The surface this nanobody covers combines a helical face near the target's N-terminus, a strand near its C-terminus and a short loop. The target is a nucleotidyltransferase domain-containing protein from a Leptospiraceae bacterium. All structures and binding outcomes here are computer predictions, not measurements.

Target sequence: MIIQEIQNIIYKKQDEIQILCQKYHIESLRIFGSAIRKDFTMNSDIDLLVEFKKEKIPGFIGFIKIQNEISKIFERHVDLNTPEDLHDFFKEKVNKEAERIYVAA

Starting nanobody: QVQLVETGGGLVQAGGSLRLSCAASGRTVSGYRMAWFRQAPGTEREFVALINPDGSTYYADSVKGRFVISRDNDKNMAYLQMNSLKSEDTAIYYCGAGLLLSPALATRADVYNYWGQGTQVTVSS

Here is the predicted structure of the unmutated complex.
Amino acid sequence: MIIQEIQNIIYKKQDEIQILCQKYHIESLRIFGSAIRKDFTMNSDIDLLVEFKKEKIPGFIGFIKIQNEISKIFERHVDLNTPEDLHDFFKEKVNKEAERIYVAA
Amino acid sequence: QVQLVETGGGLVQAGGSLRLSCAASGRTVSGYRMAWFRQAPGTEREFVALINPDGSTYYADSVKGRFVISRDNDKNMAYLQMNSLKSEDTAIYYCGAGLLLSPALATRADVYNYWGQGTQVTVSS
């Protein structure tokens, strides 16, 4: 099943994801959207919600660099989002469905 | 969306055994870390045991050697075999599921994304 494939990638690549999150001072990383719903396909993007440590928030170019590096780990395009990027209409749904995959120690 | 339902709780004499089951539905959970927590009145949820997607396990010191966690991915189930039960094991037992990658944090209740309603285990002397 497609969503099971994403679960497996997250577990298999956990060291790479942890190293990346530590490198870029990420406080938490959550997955949401089609990747955790039954409508996910092999062509679907992966939606991630990132929170950075206070005073460590990257600029635009740095943010795109992080998105590209994460996309390489998942071997497909990752849409990286911050809580501020979410439209108010979707915030409640995303917060309810998003699943935590990384939290800083 | 994942739903978890615990079964198998009940009243048991000290020294006895129970087997708890956690049935998952809505999605296959074979790639999730599954865990059992327990909660006695007036306390926070206490970690009991976890099982990773690769089958590796970890136990709280208080239950190590007495409890065995297992999973059956074909049935989308997790289990907790509880042996040599003591009165201190009396609690509501909760099954949790999550994708959290940090092993150091896997014993924290707040990192699990889904929870069942719980099943009561009462150990009488």

Residues are numbered sequentially along each chain, not by an antibody scheme. Every mutation is in the binder, and each mutant is compared with the parent, the best design so far.

## Mutant 1: L101W

Is L101W, in CDR3, expected to be affinity-enhancing or affinity-reducing?

Result: Expected to be neither. The binder's Leu101 packs against target Ile10, Gln14, Ile17 and Ile101, and forms a backbone hydrogen bond with that last residue. Tryptophan loses this bond and lies against target Gln14 and Gln18 instead. Its broad ring may make up for what is lost. The parent stays.

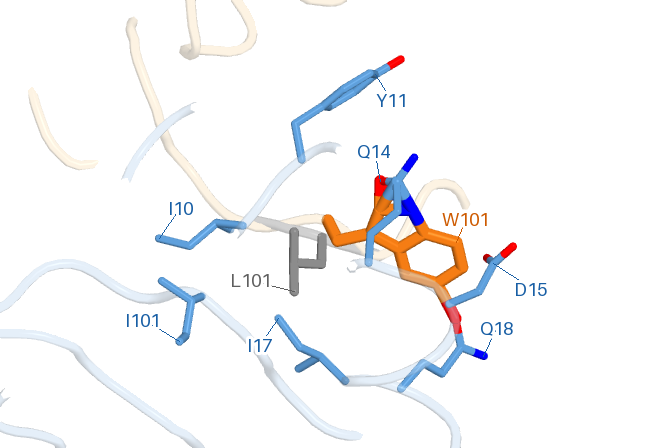
L101W near target Ile10, Gln14, Ile17, Gln18 and Ile101, with the old side chain gray, the new one orange and target residues blue. In every panel, a dashed line is a polar contact in that particular model; the text counts only contacts that most of the models share.

## Mutant 2: L105F

What is the predicted verdict on L105F, also in CDR3?

Result: Detrimental. The binder's Leu105 rests on target Val103 and Ala105. With phenylalanine, the complex cannot be modelled confidently. Both side chains are hydrophobic, so the trouble may be the size and rigidity of the ring. Leucine remains.

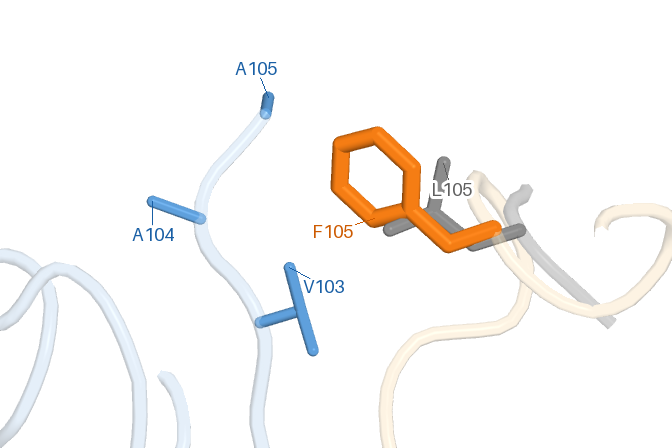
L105F beside target Val103, Ala104 and Ala105.

## Mutant 3: N52V and S56W

Do the CDR2 mutations N52V and S56W make the binder–target association less stable?

Result: Yes, it is predicted to become less stable. The binder's Asn52 packs against target Tyr11, which Ser56 only grazes. The mutant has no reliable pose. Added hydrophobic surface does not help here, though either mutation could be responsible, and neither is kept.

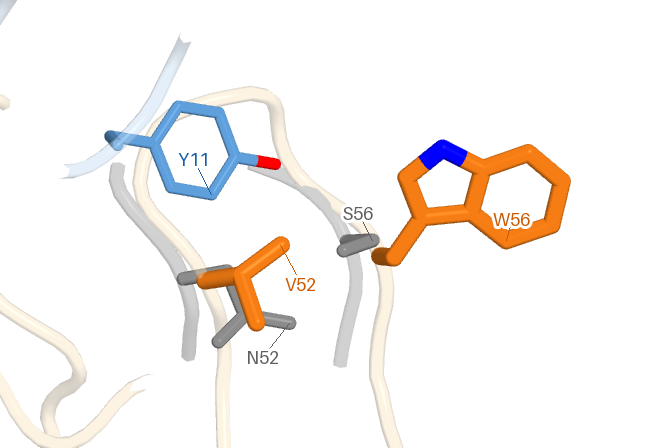
N52V and S56W around target Tyr11.

## Mutant 4: R27V

What is the predicted effect on binding of R27V, in CDR1?

Result: Negative. The binder's Arg27 hydrogen-bonds to the backbone of target Ile36 and forms a salt bridge with target Glu99. Valine is short and uncharged, and its side chain can do neither, which may be why the mutant's placement is uncertain. Arginine stays.

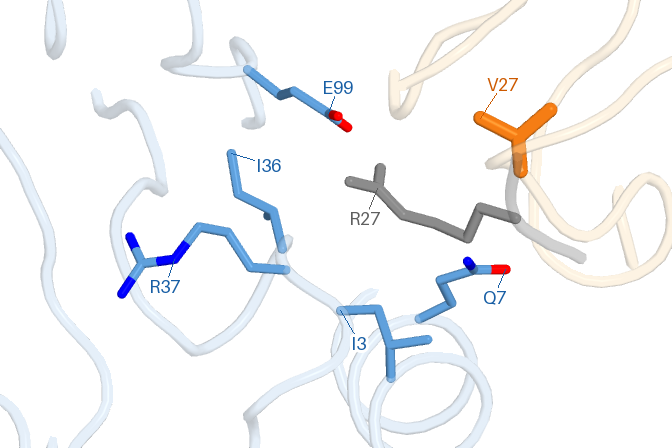
R27V laid onto the parent's pose, near target Ile3, Gln7, Ile36, Arg37 and Glu99.

## Mutant 5: Y32H, P53W, L105Y and Y114H

Are Y32H, P53W, L105Y and Y114H together expected to raise or lower affinity?

Result: Expected to lower it. The binder's Tyr32 and Tyr114 both hydrogen-bond to target Glu99, Pro53 lies against target Tyr11, and Leu105 meets target Val103 and Ala105. No dependable pose emerges. Another ring at 105 echoes L105F, but no single cause can be picked out. The set is dropped.

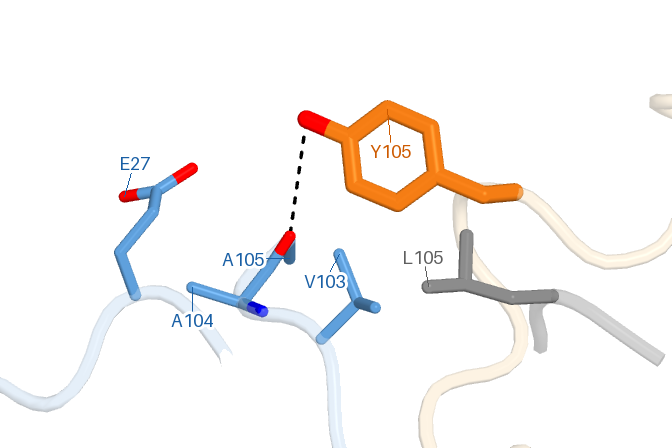
L105Y near target Glu27, Val103, Ala104 and Ala105.

## Mutant 6: N113D

What is the predicted verdict on N113D, in CDR3?

Result: Beneficial. The binder's Asn113 packs against target Glu99. Aspartate keeps that contact and also engages target Arg100 through packing, a salt bridge and a hydrogen bond to its backbone. The charge pairing probably outweighs losses elsewhere: binder Asn52 leaves target Tyr11, and binder Leu101 loses its backbone bond to the strand. This mutant becomes the parent.

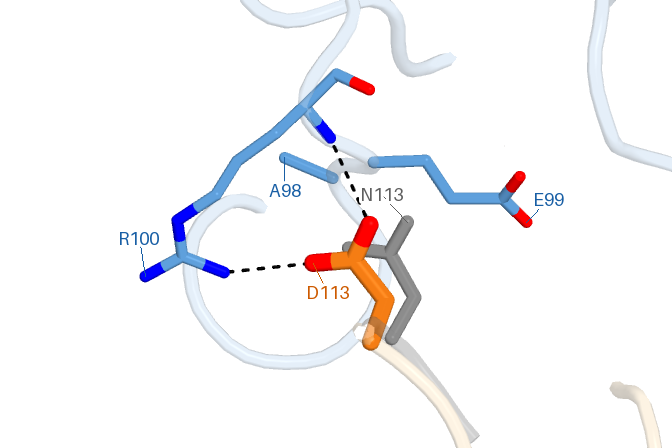
N113D beside target Ala98, Glu99 and Arg100.

## Mutant 7: S30Y, G31S, L99V and L101W

Do S30Y, G31S, L99V and L101W make the association less stable?

Result: Yes, it is predicted to be far less stable. In CDR1, Ser30 hydrogen-bonds to target Gln4, and the Gly31 backbone to target Gln7. In CDR3, Leu99 packs on the target's strand and Leu101 on its helix. The mutant cannot be placed reliably. L101W alone was neutral in the earlier parent, which casts suspicion on the other three without settling the matter. None is kept.

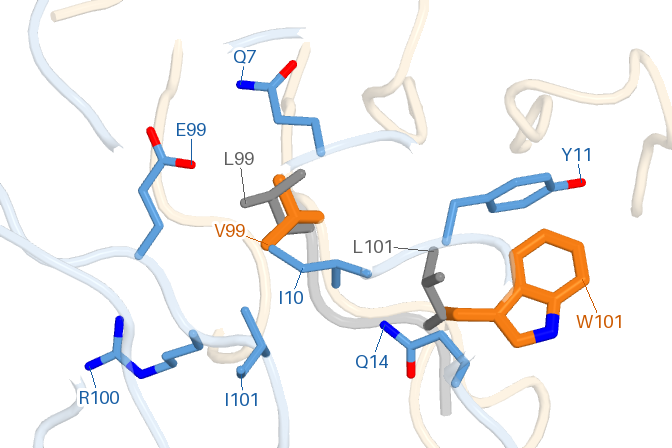
L99V and L101W among target Gln7, Ile10, Tyr11, Gln14, Glu99, Arg100 and Ile101.

## Mutant 8: R27Q and D54G

What is the predicted effect of R27Q and D54G on binding?

Result: Strongly negative. The binder's Arg27 reaches target Ile3, Ile36 and Glu99, while Asp54 in CDR2 packs against and hydrogen-bonds to target Tyr11. Glutamine removes a charge, glycine removes a whole side chain, and the pose becomes uncertain. Two separate patches are probably weakened at once. The parent stands.

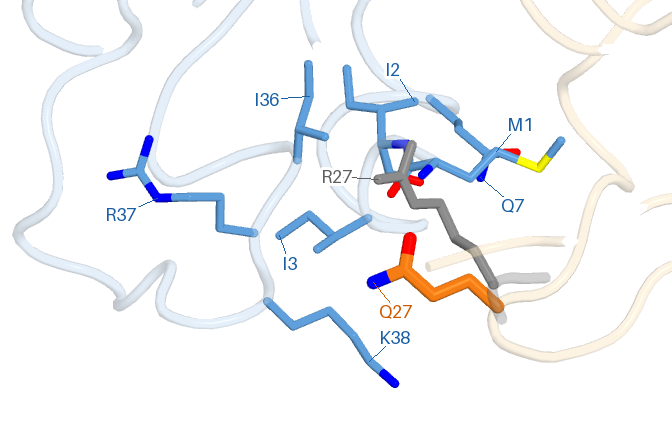
R27Q near target Met1, Ile3, Gln7, Ile36 and Arg37.

## Mutant 9: P53M

Is P53M, in CDR2, expected to enhance or reduce affinity?

Result: Expected to reduce it. The binder's Pro53 sits against target Tyr11, and methionine yields no trustworthy pose. Proline packs well on aromatic rings and restrains the backbone, a combination that a flexible side chain may not replace. The mutation is set aside.

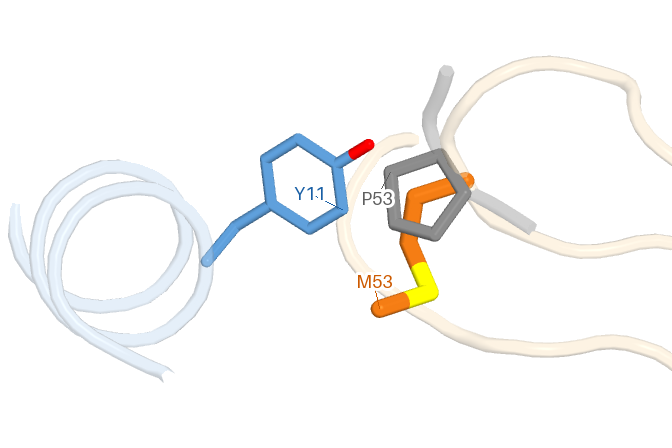
P53M next to target Tyr11.

## Mutant 10: P53Q

What is the predicted verdict on P53Q, at the same position?

Result: Detrimental. Like proline, glutamine packs against target Tyr11. Elsewhere, binder Thr28 gains a hydrogen bond to target Gln4, and binder Asp113 loses its packing on target Arg100. These shifts do not clearly explain the drop, but with P53M they suggest that proline's shape matters. It stays.

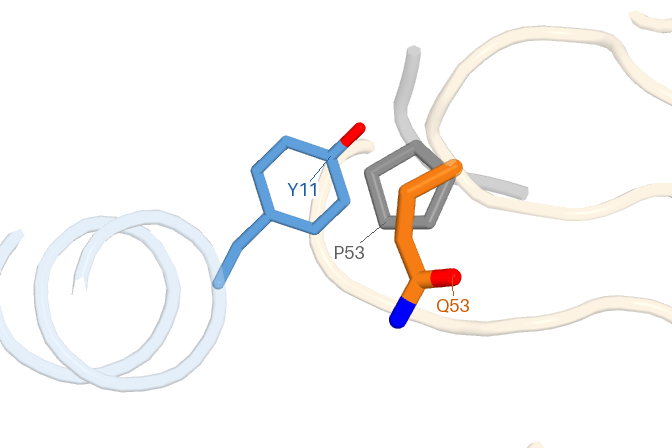
P53Q next to target Tyr11.

## Mutant 11: S102N and Y112S

Do S102N and Y112S, both in CDR3, make the association less stable?

Result: No, it is predicted to become more stable. Neither original residue contacts the target consistently. The new Asn102 brushes target Gln14 and Gln18, Ser112 brushes target Arg100, and binder Leu99 gains packing on target Gln7. Such light contacts explain little; the loop may simply sit better. Both mutations enter the parent.

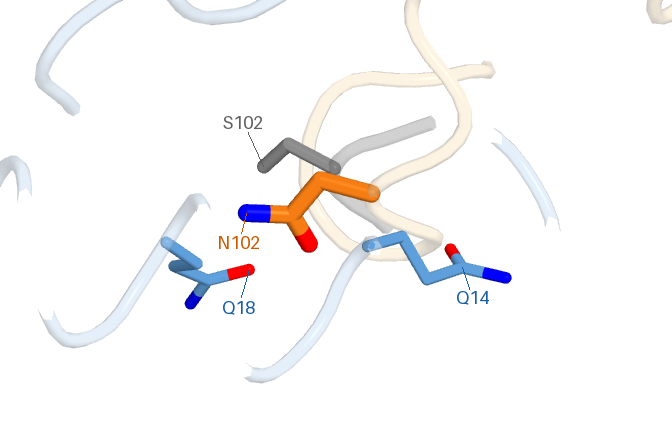
S102N near target Gln14 and Gln18.

## Mutant 12: S112Y and D113N

What is the predicted effect on binding of the reversions S112Y and D113N?

Result: Strongly negative. The binder's Asn113 keeps the hydrogen bond to the backbone of target Arg100 but loses the salt bridge, and Tyr112 makes no lasting contact. Binder Leu100 also loses its backbone bond to Arg100, and new packing elsewhere does not compensate. This fits the value of aspartate seen in mutant 6, although position 112 may contribute. Ser112 and Asp113 remain.

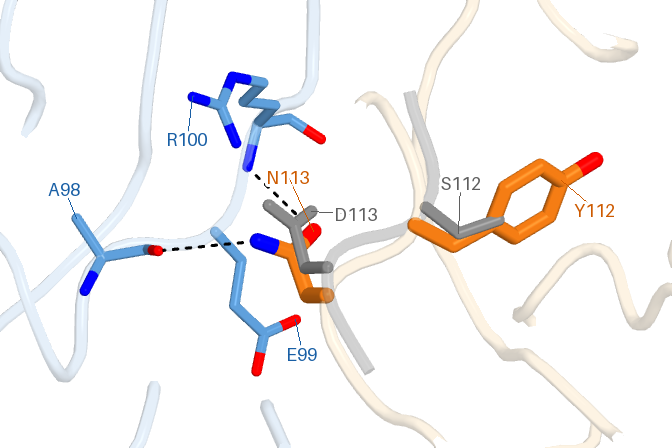
D113N and S112Y beside target Ala98, Glu99 and Arg100.

## Mutant 13: V29T, L101V, A106L and R108K

Are V29T, L101V, A106L and R108K together expected to raise or lower affinity?

Result: Expected to raise it. The parent's Leu101 packs on target Tyr11 and Gln14. Valine meets target Gln14, Ile101 and Tyr102, and the backbone bond to target Ile101 returns. Binder Arg33 and Asn52 gain contacts with target Tyr11, and Arg33 hydrogen-bonds to target Gln14.

Binder position 29 only skims target Gln7 either way, while 106 and 108 make no steady contact. Valine, which favors an extended backbone, is a plausible contributor but is not tested alone. All four are carried forward.

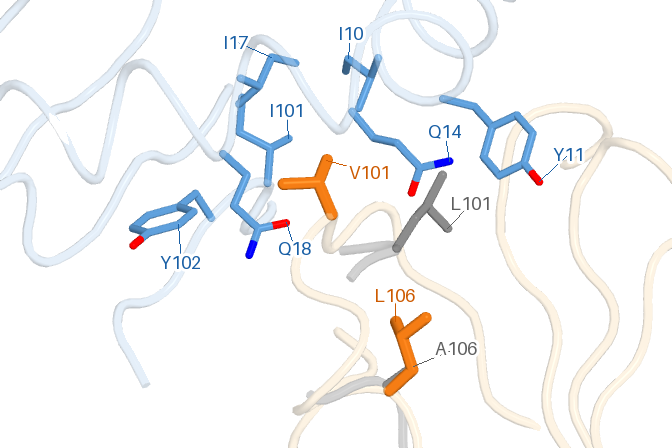
L101V and A106L, with target Ile10, Tyr11, Gln14, Ile17, Gln18, Ile101 and Tyr102.

## Mutant 14: T28Y, R33Q, P103Y and V111Q

What is the predicted verdict on T28Y, R33Q, P103Y and V111Q?

Result: Highly detrimental. In CDR1, Tyr28 loses threonine's contacts with target Gln4 and Gln7, and Gln33 loses arginine's with target Tyr11 and Gln14. In CDR3, Tyr103 gives up a faint contact with target Gln18, while Gln111 gains a backbone hydrogen bond to target Arg100. The loosened hold on the helix probably dominates. The parent is unchanged.

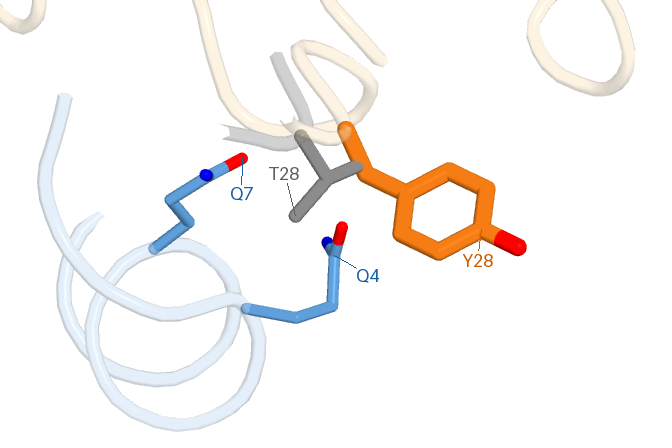
T28Y near target Gln4 and Gln7.

## Mutant 15: R33S and D113R

Do R33S and D113R make the association less stable?

Result: Yes, far less stable by prediction, with no well-defined pose. Serine is probably too short to stand in for binder Arg33 at target Tyr11 and Gln14. D113R replaces the salt-bridge partner of target Arg100 with a like charge. Either could be costly, and both are discarded.

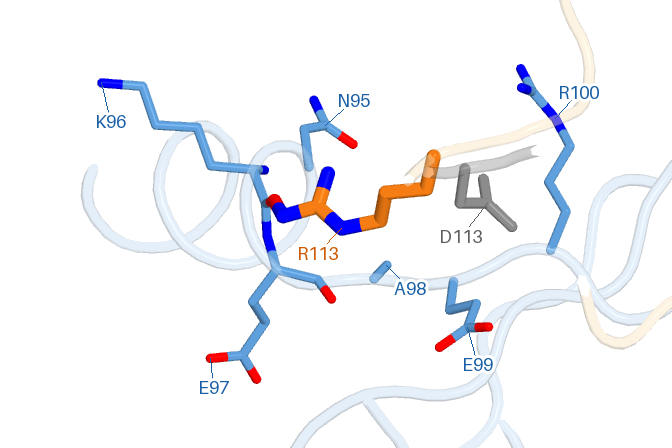
D113R near the target stretch from Asn95 to Arg100.

## Mutant 16: D110N

What is the predicted effect on binding of D110N, in CDR3?

Result: Neutral. The binder's Asp110 hydrogen-bonds to target Arg100 through its own backbone, and asparagine does the same. That is probably why removing this charge matters little. The parent keeps aspartate.

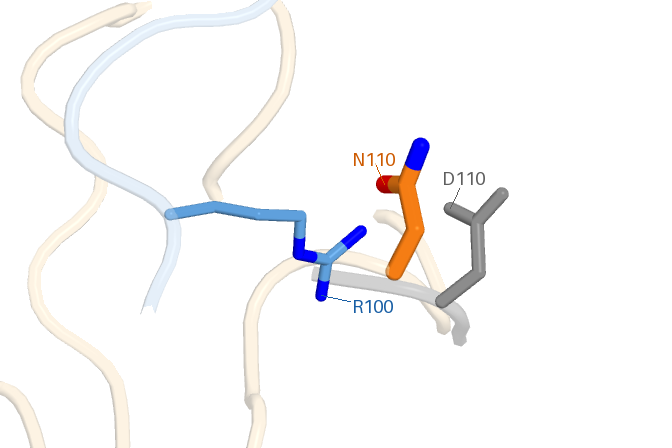
D110N beside target Arg100.

## Mutant 17: Y114F

Is Y114F, in CDR3, expected to enhance or reduce affinity?

Result: Expected to do neither. Without its hydroxyl, the binder's ring loses a hydrogen bond to target Glu99, but still packs there and also meets target Met1. Binder Arg27 trades its Glu99 salt bridge for hydrogen bonds to the backbone of target Met1 and Ala35. Gains and losses appear to balance, and tyrosine stays.

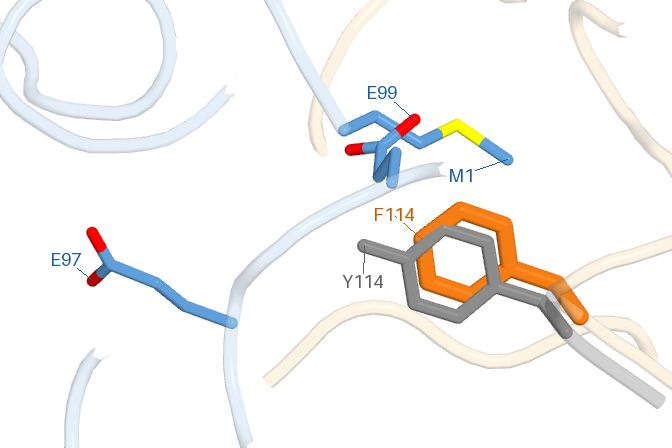
Y114F near target Met1, Glu97 and Glu99.

## Mutant 18: Y32T

What is the predicted verdict on Y32T, in CDR1?

Result: Highly detrimental. The binder's Tyr32 bridges helix and strand, packing on target Gln7 and Glu99 and hydrogen-bonding to the latter. With threonine, no convincing pose is found. It has a hydroxyl too, but probably lacks the reach and packing surface to span the gap. Tyrosine is retained.

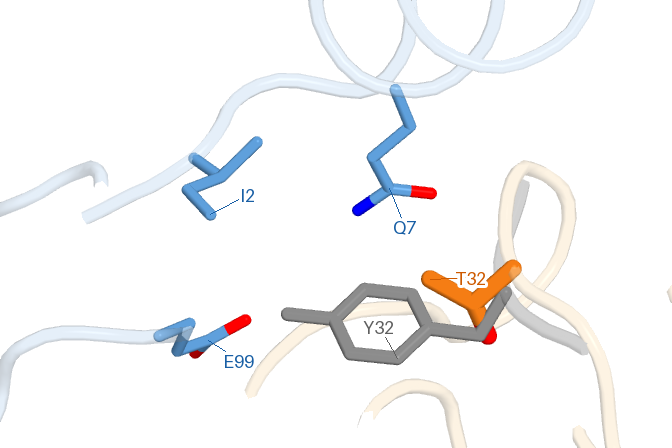
Y32T laid onto the parent's pose, near target Ile2, Gln7 and Glu99.

## Mutant 19: L100I

Does L100I, in CDR3, make the association less stable?

Result: No, it is predicted to become more stable. The binder's Leu100 packs on target Arg100, Ile101 and Tyr102, and isoleucine keeps only Arg100 and Tyr102. The contacts do not explain the gain, though a side chain branched near the backbone may suit an extended segment beside the target's strand. This mutant becomes the parent.

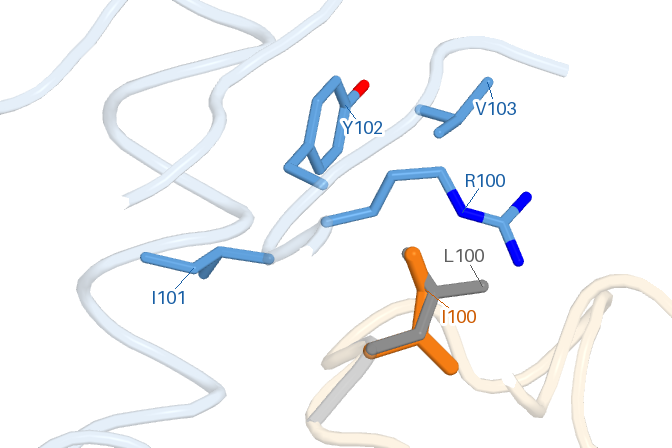
L100I against target Arg100, Ile101, Tyr102 and Val103.

## What this target wants

Mutant 19 is the best design overall, with a confidently modelled interface and far better predicted binding than the start. It carries V29T, L100I, L101V, S102N, A106L, R108K, Y112S and N113D.

Final nanobody: QVQLVETGGGLVQAGGSLRLSCAASGRTTSGYRMAWFRQAPGTEREFVALINPDGSTYYADSVKGRFVISRDNDKNMAYLQMNSLKSEDTAIYYCGAGLIVNPALLTKADVSDYWGQGTQVTVSS

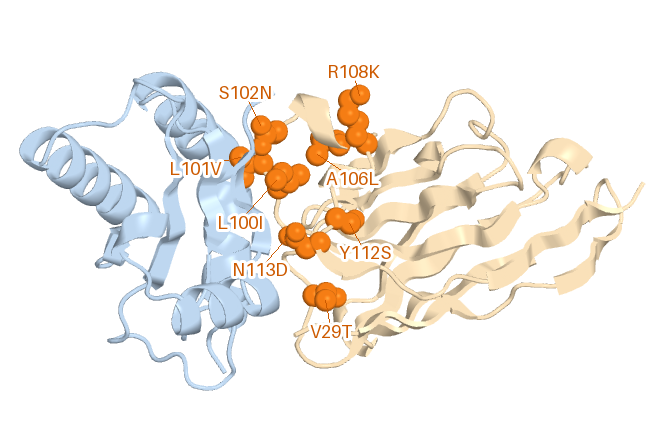
The final complex, with the target pale blue, the binder pale orange and side chains that differ from the start as orange spheres.

Along the target's strand, the predictions favor an acidic residue at binder position 113 to pair with target Arg100, and isoleucine at binder position 100. Binder Val101 lies between helix and strand and pairs with the target backbone; it, Asn102 and Ser112 are supported only as parts of combined changes. Around target Glu99, the predictions favor the binder's long, basic Arg27 and aromatic Tyr32. The hydroxyl of binder Tyr114 and the charge of binder Asp110 appear dispensable.

On the helix, they favor proline at binder position 53 against target Tyr11, supported by Arg33, Asn52 and Asp54, with Thr28, Ser30 and Gly31 meeting target Gln4 and Gln7. Only the proline among these is tested alone.

The predictions discourage shortening binder residues 27 or 32, replacing Pro53, putting a ring at 105 and, with less direct evidence, removing Arg33 or placing a positive charge at 113. Overall, they favor small adjustments to shape and charge in CDR3 over added bulk, with the contact residues of CDR1 and CDR2 left intact.